Variants of a minibinder against a DUF559 domain-containing protein

The starting design is a 94-residue helical minibinder that sets its second and third helices, and the loop between them, against a DUF559 domain-containing protein. All structures and binding effects here come from computation, not measurement.

Target sequence: MHIKWIRARRLRNEGTDAERRLWHYLRQRQLAGHKFRRQYPLAGYIVDFVCVPARLVIELDGGQHLDAIDYDRRRTEVLGREGYRVLRFWNDEVLLRTEDVVGEIFRVLEERSRA

Starting design: MSASVSEAARDAVMRALELAEERGILEKLKKGARERVTPDGFFRYFLAALKASPGPLPPEIEAGLEEALRAAVRGSEEAKEVFERLKREIEARR

Predicted structure:
């Protein structure tokens, strides 16, 4: 039995579901008129979601390994030099607390638009 | 109503911050708090960062962080309060 293969497939499916769930709320300027793009090339990376006018990047994480946390630091530094703020959410918090995640994204968008 | 967070777990979270400072990862936590703005998002990150740091993670600190994390996953207002206090304490340390 290939328990590792079953677990890996489940984790990939959760990431896809979380991306679809969040995109449903971000697409078509639904969040206060802000335009989001997904799977967008930016500063040498492919980011999960971005609002270019607000310079806000949203990244979804399914990784459970500690090394994944260290990888994100350089990415954030590079994007930061381009003026982008990065928010990160775990896939399961997107799936379990979707409205809270969307609310935090909205709050940060409003802060960046008013500054 | 959201899940409660015991006094032992609240204490363990603050002791986890002291441990993080002793281990030299406070600046990593400050940066993580800017990116992970939800209680669930940060508690999970904090636990992972401590596990990656040198040295054993005391069982009571791990258990307290896990309790806070479980409460945060359920949308607990108590977990949010612990998170907001933790963020203030992280920012106060230089």

Binder residues Arg34 to Val37 run along the target strand from Arg85 to Trp90. The binder's third helix reaches target Leu66, Ile69, Trp90 and Asp92, while its Lys28 and Lys31 pair with target Asp70 and Glu77. Each variant is built on the template, the best design so far. Swapped residues are always the binder's, and their partners the target's.

R44P+G75S replaces Arg44, which lies against Trp90 and pairs with Asp92, and Gly75, which grazes Arg97. In the presence of these swaps, predicted binding appears greatly diminished. No reliable placement emerges; proline may disrupt the third helix as well as removing the salt bridge.

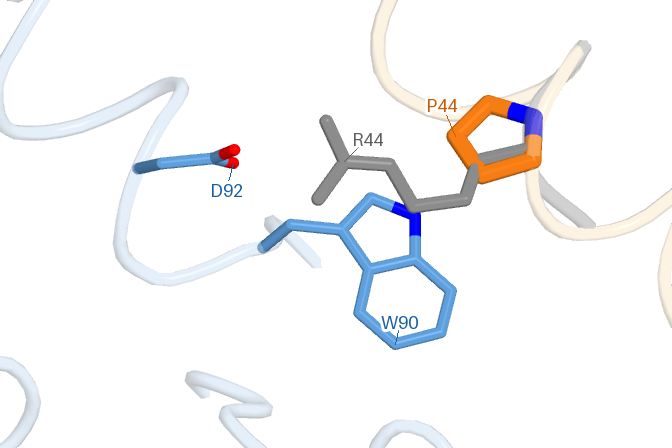
R44P laid onto the template's pose, with the old side chain gray, the new one orange, and target Trp90 and Asp92 blue. Only one of the repeated predictions is pictured each time, with dashes for its possible hydrogen bonds; a bond that most other predictions lack is treated as absent in the text.

A3S+D40F changes Ala3, which has no lasting contact, and Asp40, which sits near the like-charged Glu93. This variant is predicted to bind far more avidly than the template, and takes its place. Phe40 rests against Glu93 and Arg97, Ser3 stays free, and binder Ala52 leaves Leu66. Trading repulsion for packing plausibly helps, though the swaps are not tested apart.

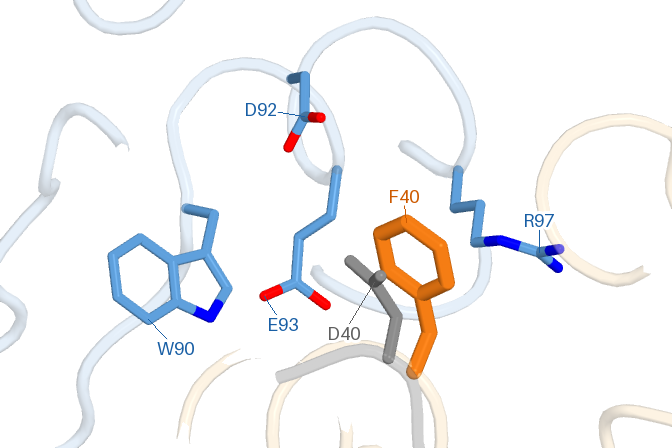
D40F with target Trp90, Asp92, Glu93 and Arg97.

R36A+F40A shortens Arg36, which pairs with Asp61 and lies over Arg88 and Trp90, and Phe40, which covers Glu93 and Arg97. Judged against the template, the pair confers sharply diminished predicted binding. The binder cannot be placed with confidence, perhaps because alanines leave too little contact surface.

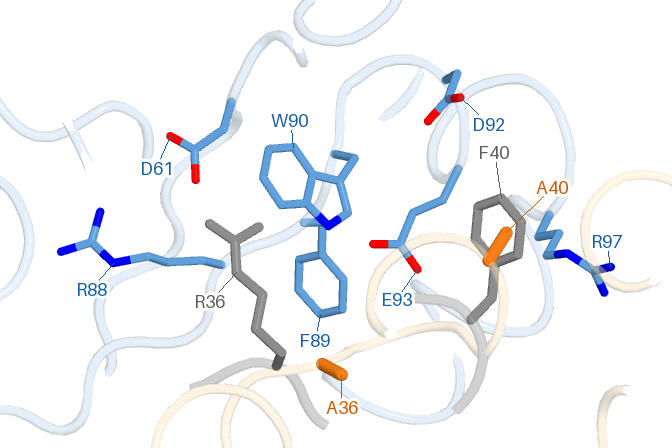
R36A+F40A laid onto the template's pose, with target Asp61, Trp90, Glu93 and Arg97.

E35R+R36P alters Glu35, which hydrogen-bonds to Thr76 and holds Arg88 by both charge and backbone, and Arg36, the partner of Asp61. As long as both are included, the binder is expected to underperform the template badly. Its position is uncertain. Arginine could repel target Arg88, and proline could distort the backbone pairing.

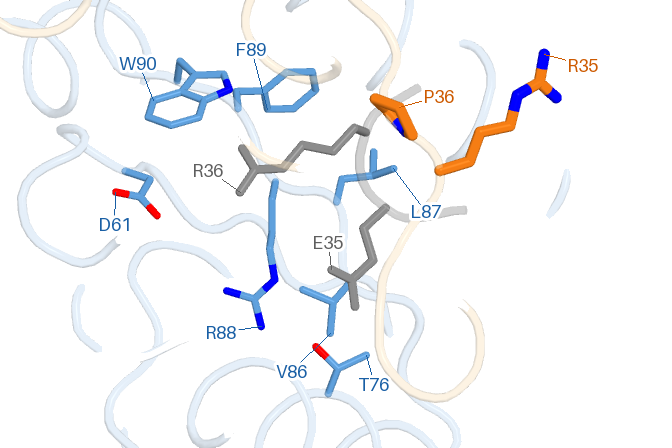
E35R+R36P with target Asp61, Thr76, Arg88 and Trp90.

A48K+G75W enlarges Ala48, which touches Leu66, and Gly75, at the fringe of Arg97. Versus the template, it is predicted to bind far worse. No dependable pose is found, so charge against leucine and crowding by tryptophan are only possibilities.

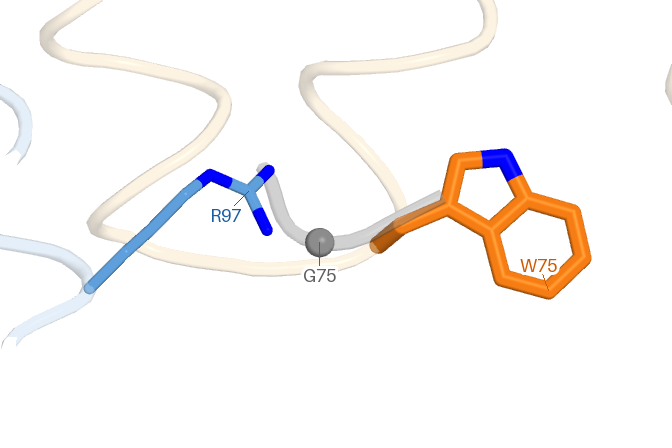
G75W laid onto the template's pose, with target Arg97.

R36Q+F40E replaces Arg36, beside Asp61 and Trp90, and Phe40, against Glu93 and Arg97. As a result, much predicted affinity is lost. The binder finds no clear seat; a missing salt bridge and an acid near target Glu93 may both contribute.

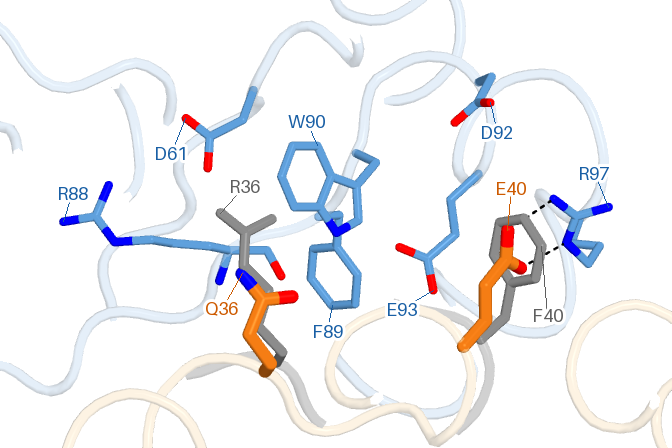
R36Q+F40E with target Asp61, Trp90, Glu93 and Arg97.

V37Y+R44L changes Val37, nestled among Leu87, Phe89 and Glu104, and Arg44, on Trp90 and Asp92. In their presence, modelled binding appears much diminished. Tyr37 adds contact with Arg88, and Leu44 keeps only Trp90. The pose shifts, and despite some new contacts, binder Arg34 and Glu35 lose their backbone bonds to the strand. Tyrosine may be too bulky here.

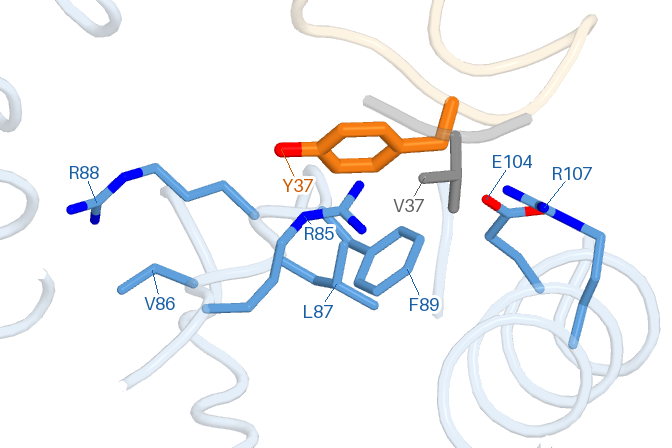
V37Y with target Leu87, Arg88, Phe89 and Glu104.

R44S+Y45I swaps Arg44, the partner of Asp92, and Tyr45, which leans on Ile69. The variant is predicted to bind less avidly than the template. Ser44 still meets Trp90 and Ile45 skims it, but the Asp92 and Ile69 contacts go, as does binder Gly41's hydrogen bond to Trp90. The shorter side chains probably lack the reach.

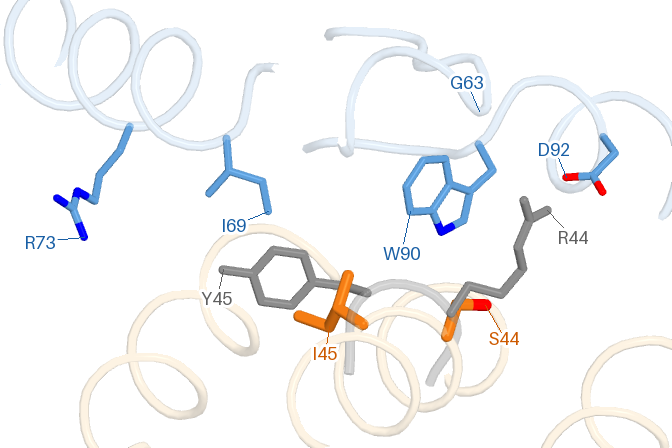
R44S+Y45I with target Ile69, Trp90 and Asp92.

E35I+T38H replaces Glu35, bonded to Thr76 and Arg88, and Thr38, which touches Phe89 and hydrogen-bonds to Glu93. Judged against the template, it confers greatly diminished computed binding. Ile35 keeps the backbone bond to Arg88, while His38 turns to Asp100 and Glu104. The new contacts apparently cannot replace the original polar ones.

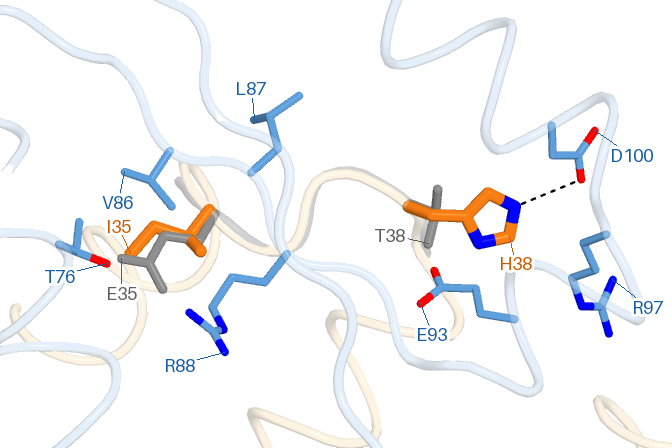
E35I+T38H with target Thr76, Arg88, Glu93 and Asp100.

E35Q+V37N puts amides in place of Glu35, paired with Arg88, and Val37, against Leu87 and Phe89. With these included, the binder is expected to underperform the template. Gln35 hydrogen-bonds to Thr76 and Arg88 without a salt bridge, and Asn37 only bonds to Glu104. Lost charge pairing and lost nonpolar packing are both plausible costs.

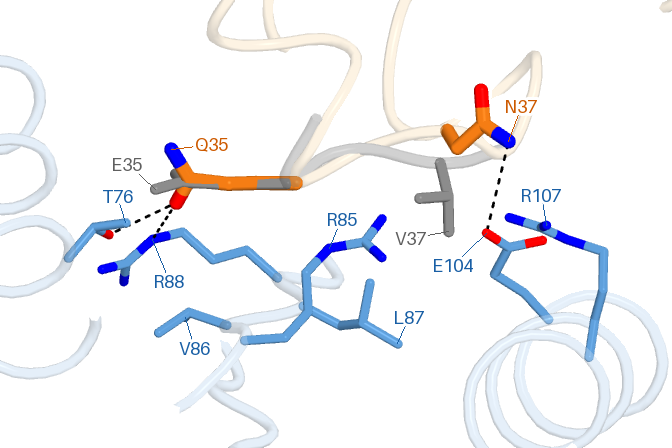
E35Q+V37N with target Thr76, Leu87, Arg88 and Glu104.

Y45R+A72L changes Tyr45, on Ile69, and Ala72, whose backbone hydrogen-bonds to Arg97. Versus the template, it is modelled to bind far worse. Arg45 still reaches Ile69, but Leu72 only brushes Arg97, and binder Phe40 moves from Arg97 toward Trp90 and Asp92. A looser hold on Arg97 may matter, as may binder Val37 leaving Phe89.

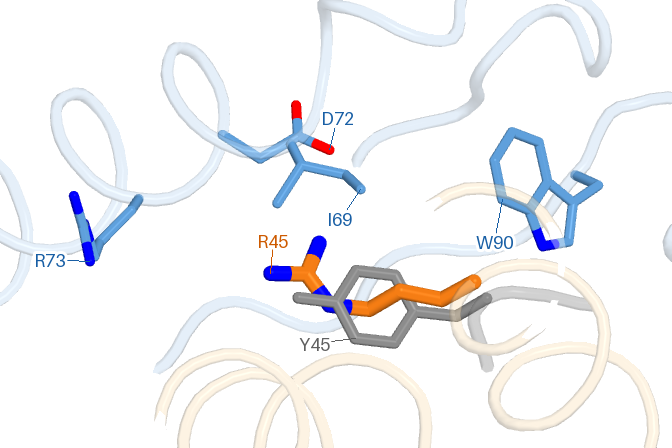
Y45R with target Ile69, Asp72, Arg73 and Trp90.

A48W+G75E replaces Ala48, against Leu66, and Gly75, just within reach of Arg97. As a result, predicted affinity is neither appreciably gained nor lost, and the template stays. Trp48 spans Leu66 and Ile69, while Glu75 remains marginal. Position 48 seems to have room for a large nonpolar group.

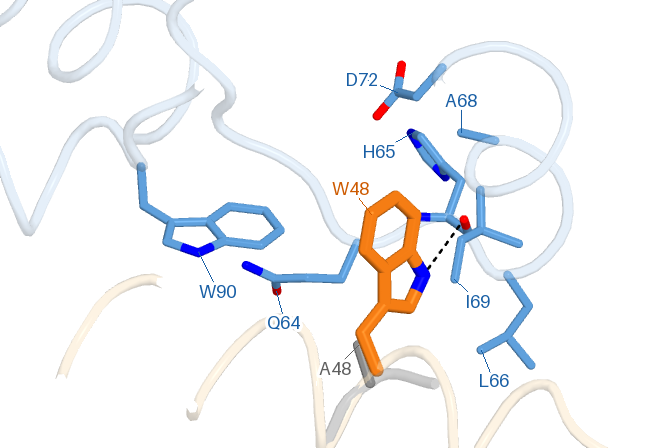
A48W with target Leu66 and Ile69.

R36Q+R44W exchanges the arginines that contact Trp90 and pair with Asp61 and Asp92. In the presence of these swaps, computed binding appears severely diminished. No trustworthy pose results, possibly because neither new side chain can form a salt bridge.

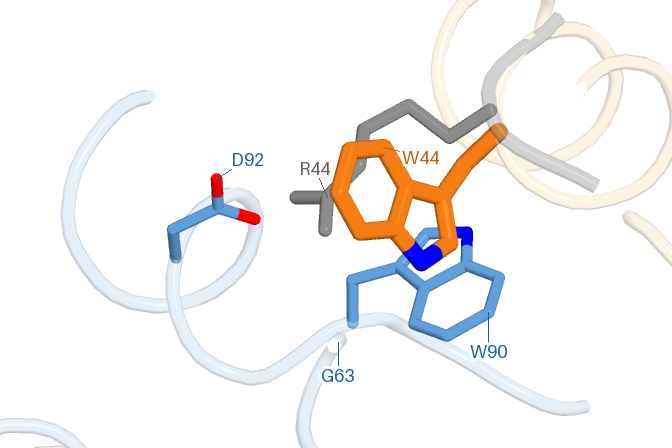
R44W laid onto the template's pose, with target Gly63, Trp90 and Asp92.

K28G+V73A trims Lys28, paired with Asp70, and Val73, which lightly meets Arg97. The variant is expected to bind far less avidly than the template. Neither new residue holds a contact, and binder Tyr45 leaves Ile69. Besides removing a charge pair, glycine may loosen the second helix.

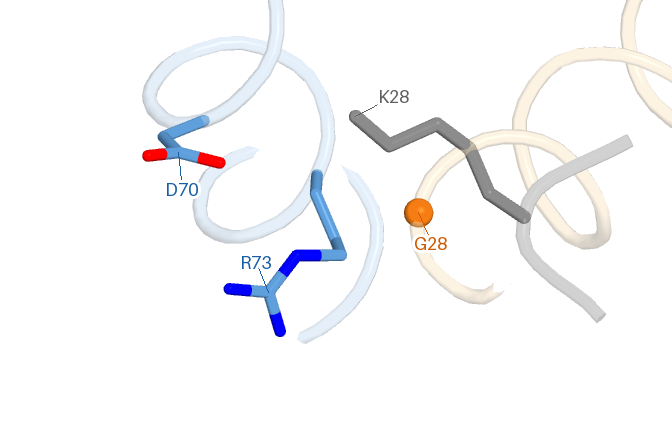
K28G with target Asp70 and Arg73.

K31E+A48V changes Lys31, which has no stable partner in this template, and Ala48, on Leu66. Judged against the template, it confers greatly improved predicted binding, and becomes the new template. Glu31 forms a salt bridge with target Arg73, Val48 stays on Leu66, and binder Phe40 adds Asp92 and Leu96, although binder Thr38 leaves Phe89 and binder Ala72 loses its bond to Arg97. Charge matching and snugger packing may share the gain.

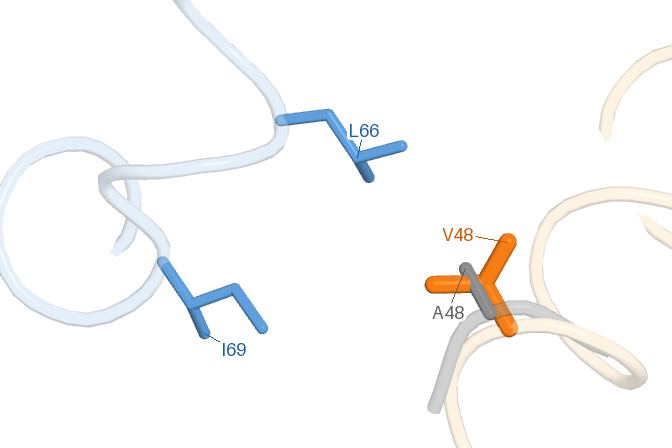
A48V with target Leu66 and Ile69.

F40M+P59E replaces Phe40, now seated against Asp92, Glu93, Leu96 and Arg97, and Pro59, which has no regular contact. Versus the template, it is predicted to bind far worse. Met40 merely grazes Arg97 and Glu59 finds no partner. A flexible chain seems a poor substitute for the ring, though an effect of Glu59 on the fold cannot be excluded.

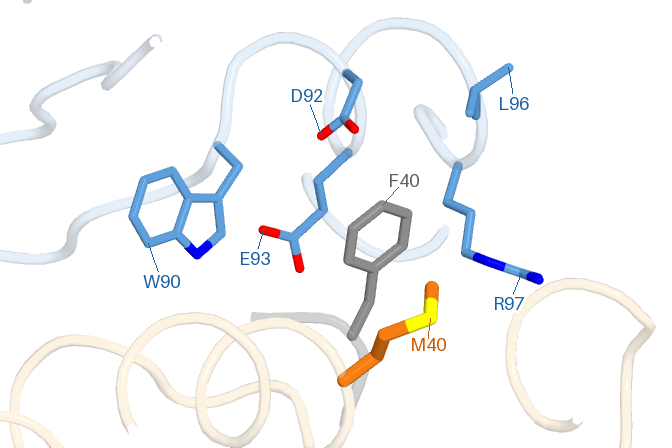
F40M with target Asp92, Glu93, Leu96 and Arg97.

E35R+F40D alters Glu35, bonded to Thr76 and Arg88, and Phe40, on the patch around Glu93. As a result, much computed affinity is lost. Arg35 pairs with target Asp72 and Asp40 with Arg97, but they lie near like-charged Arg88 and Glu93 respectively, and binder Glu31 loses Arg73. Repulsion and lost contacts probably outweigh the new salt bridges.

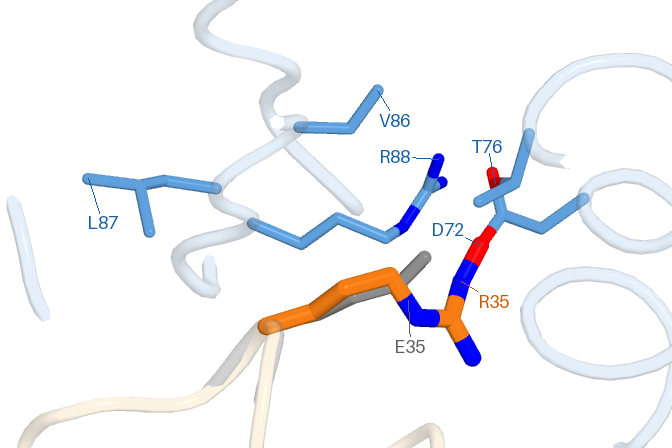
E35R with target Asp72, Thr76 and Arg88.

R36W+R44F puts aromatics in place of Arg36 and Arg44, the partners of Asp61 and Asp92. As long as they are included, the binder is expected to underperform the template. Trp36 lies along Arg88, Phe89 and Trp90, and Phe44 meets Ile3 and Trp90. This packing seems to compensate only partly for the missing salt bridges.

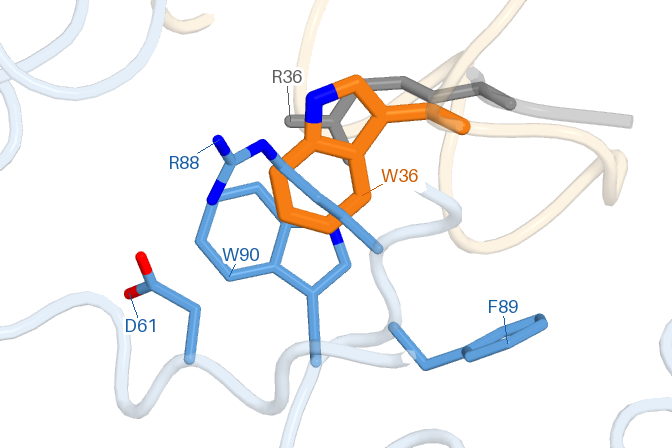
R36W with target Asp61, Arg88, Phe89 and Trp90.

The best design overall carries A3S+K31E+D40F+A48V. It has a confidently modelled interface and is predicted to bind far better than the start.

Final design: MSSSVSEAARDAVMRALELAEERGILEKLKEGARERVTPFGFFRYFLVALKASPGPLPPEIEAGLEEALRAAVRGSEEAKEVFERLKREIEARR

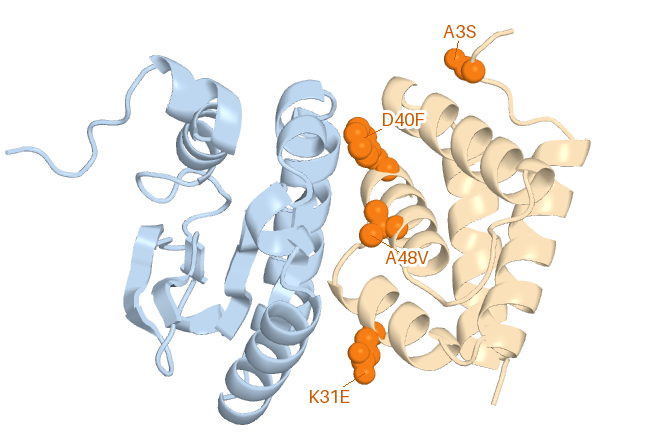
The final complex, with the target pale blue, the binder pale orange, and side chains that differ from the start as orange spheres.

The predictions favor a binder whose Arg34 and Glu35 make backbone hydrogen bonds to the target strand. Because swaps come in pairs, preferences at single positions are inferences. Position 35 suits glutamate, facing target Thr76 and Arg88; position 37 a compact nonpolar residue against Leu87 and Phe89; and position 38 threonine, bonded to Glu93. Arginines at binder positions 36 and 44 both cover target Trp90 and pair with Asp61 and Asp92, while binder Gly41 adds backbone bonding.

Around this core, the predictions favor phenylalanine at binder position 40, an acid at 31 facing target Arg73, and a nonpolar residue such as valine at 48 against target Leu66. They disfavor an acid at 40, a positive charge at 35, a bulky or polar residue at 37, giving up the interface arginines, and introducing proline or glycine into the contacting segments.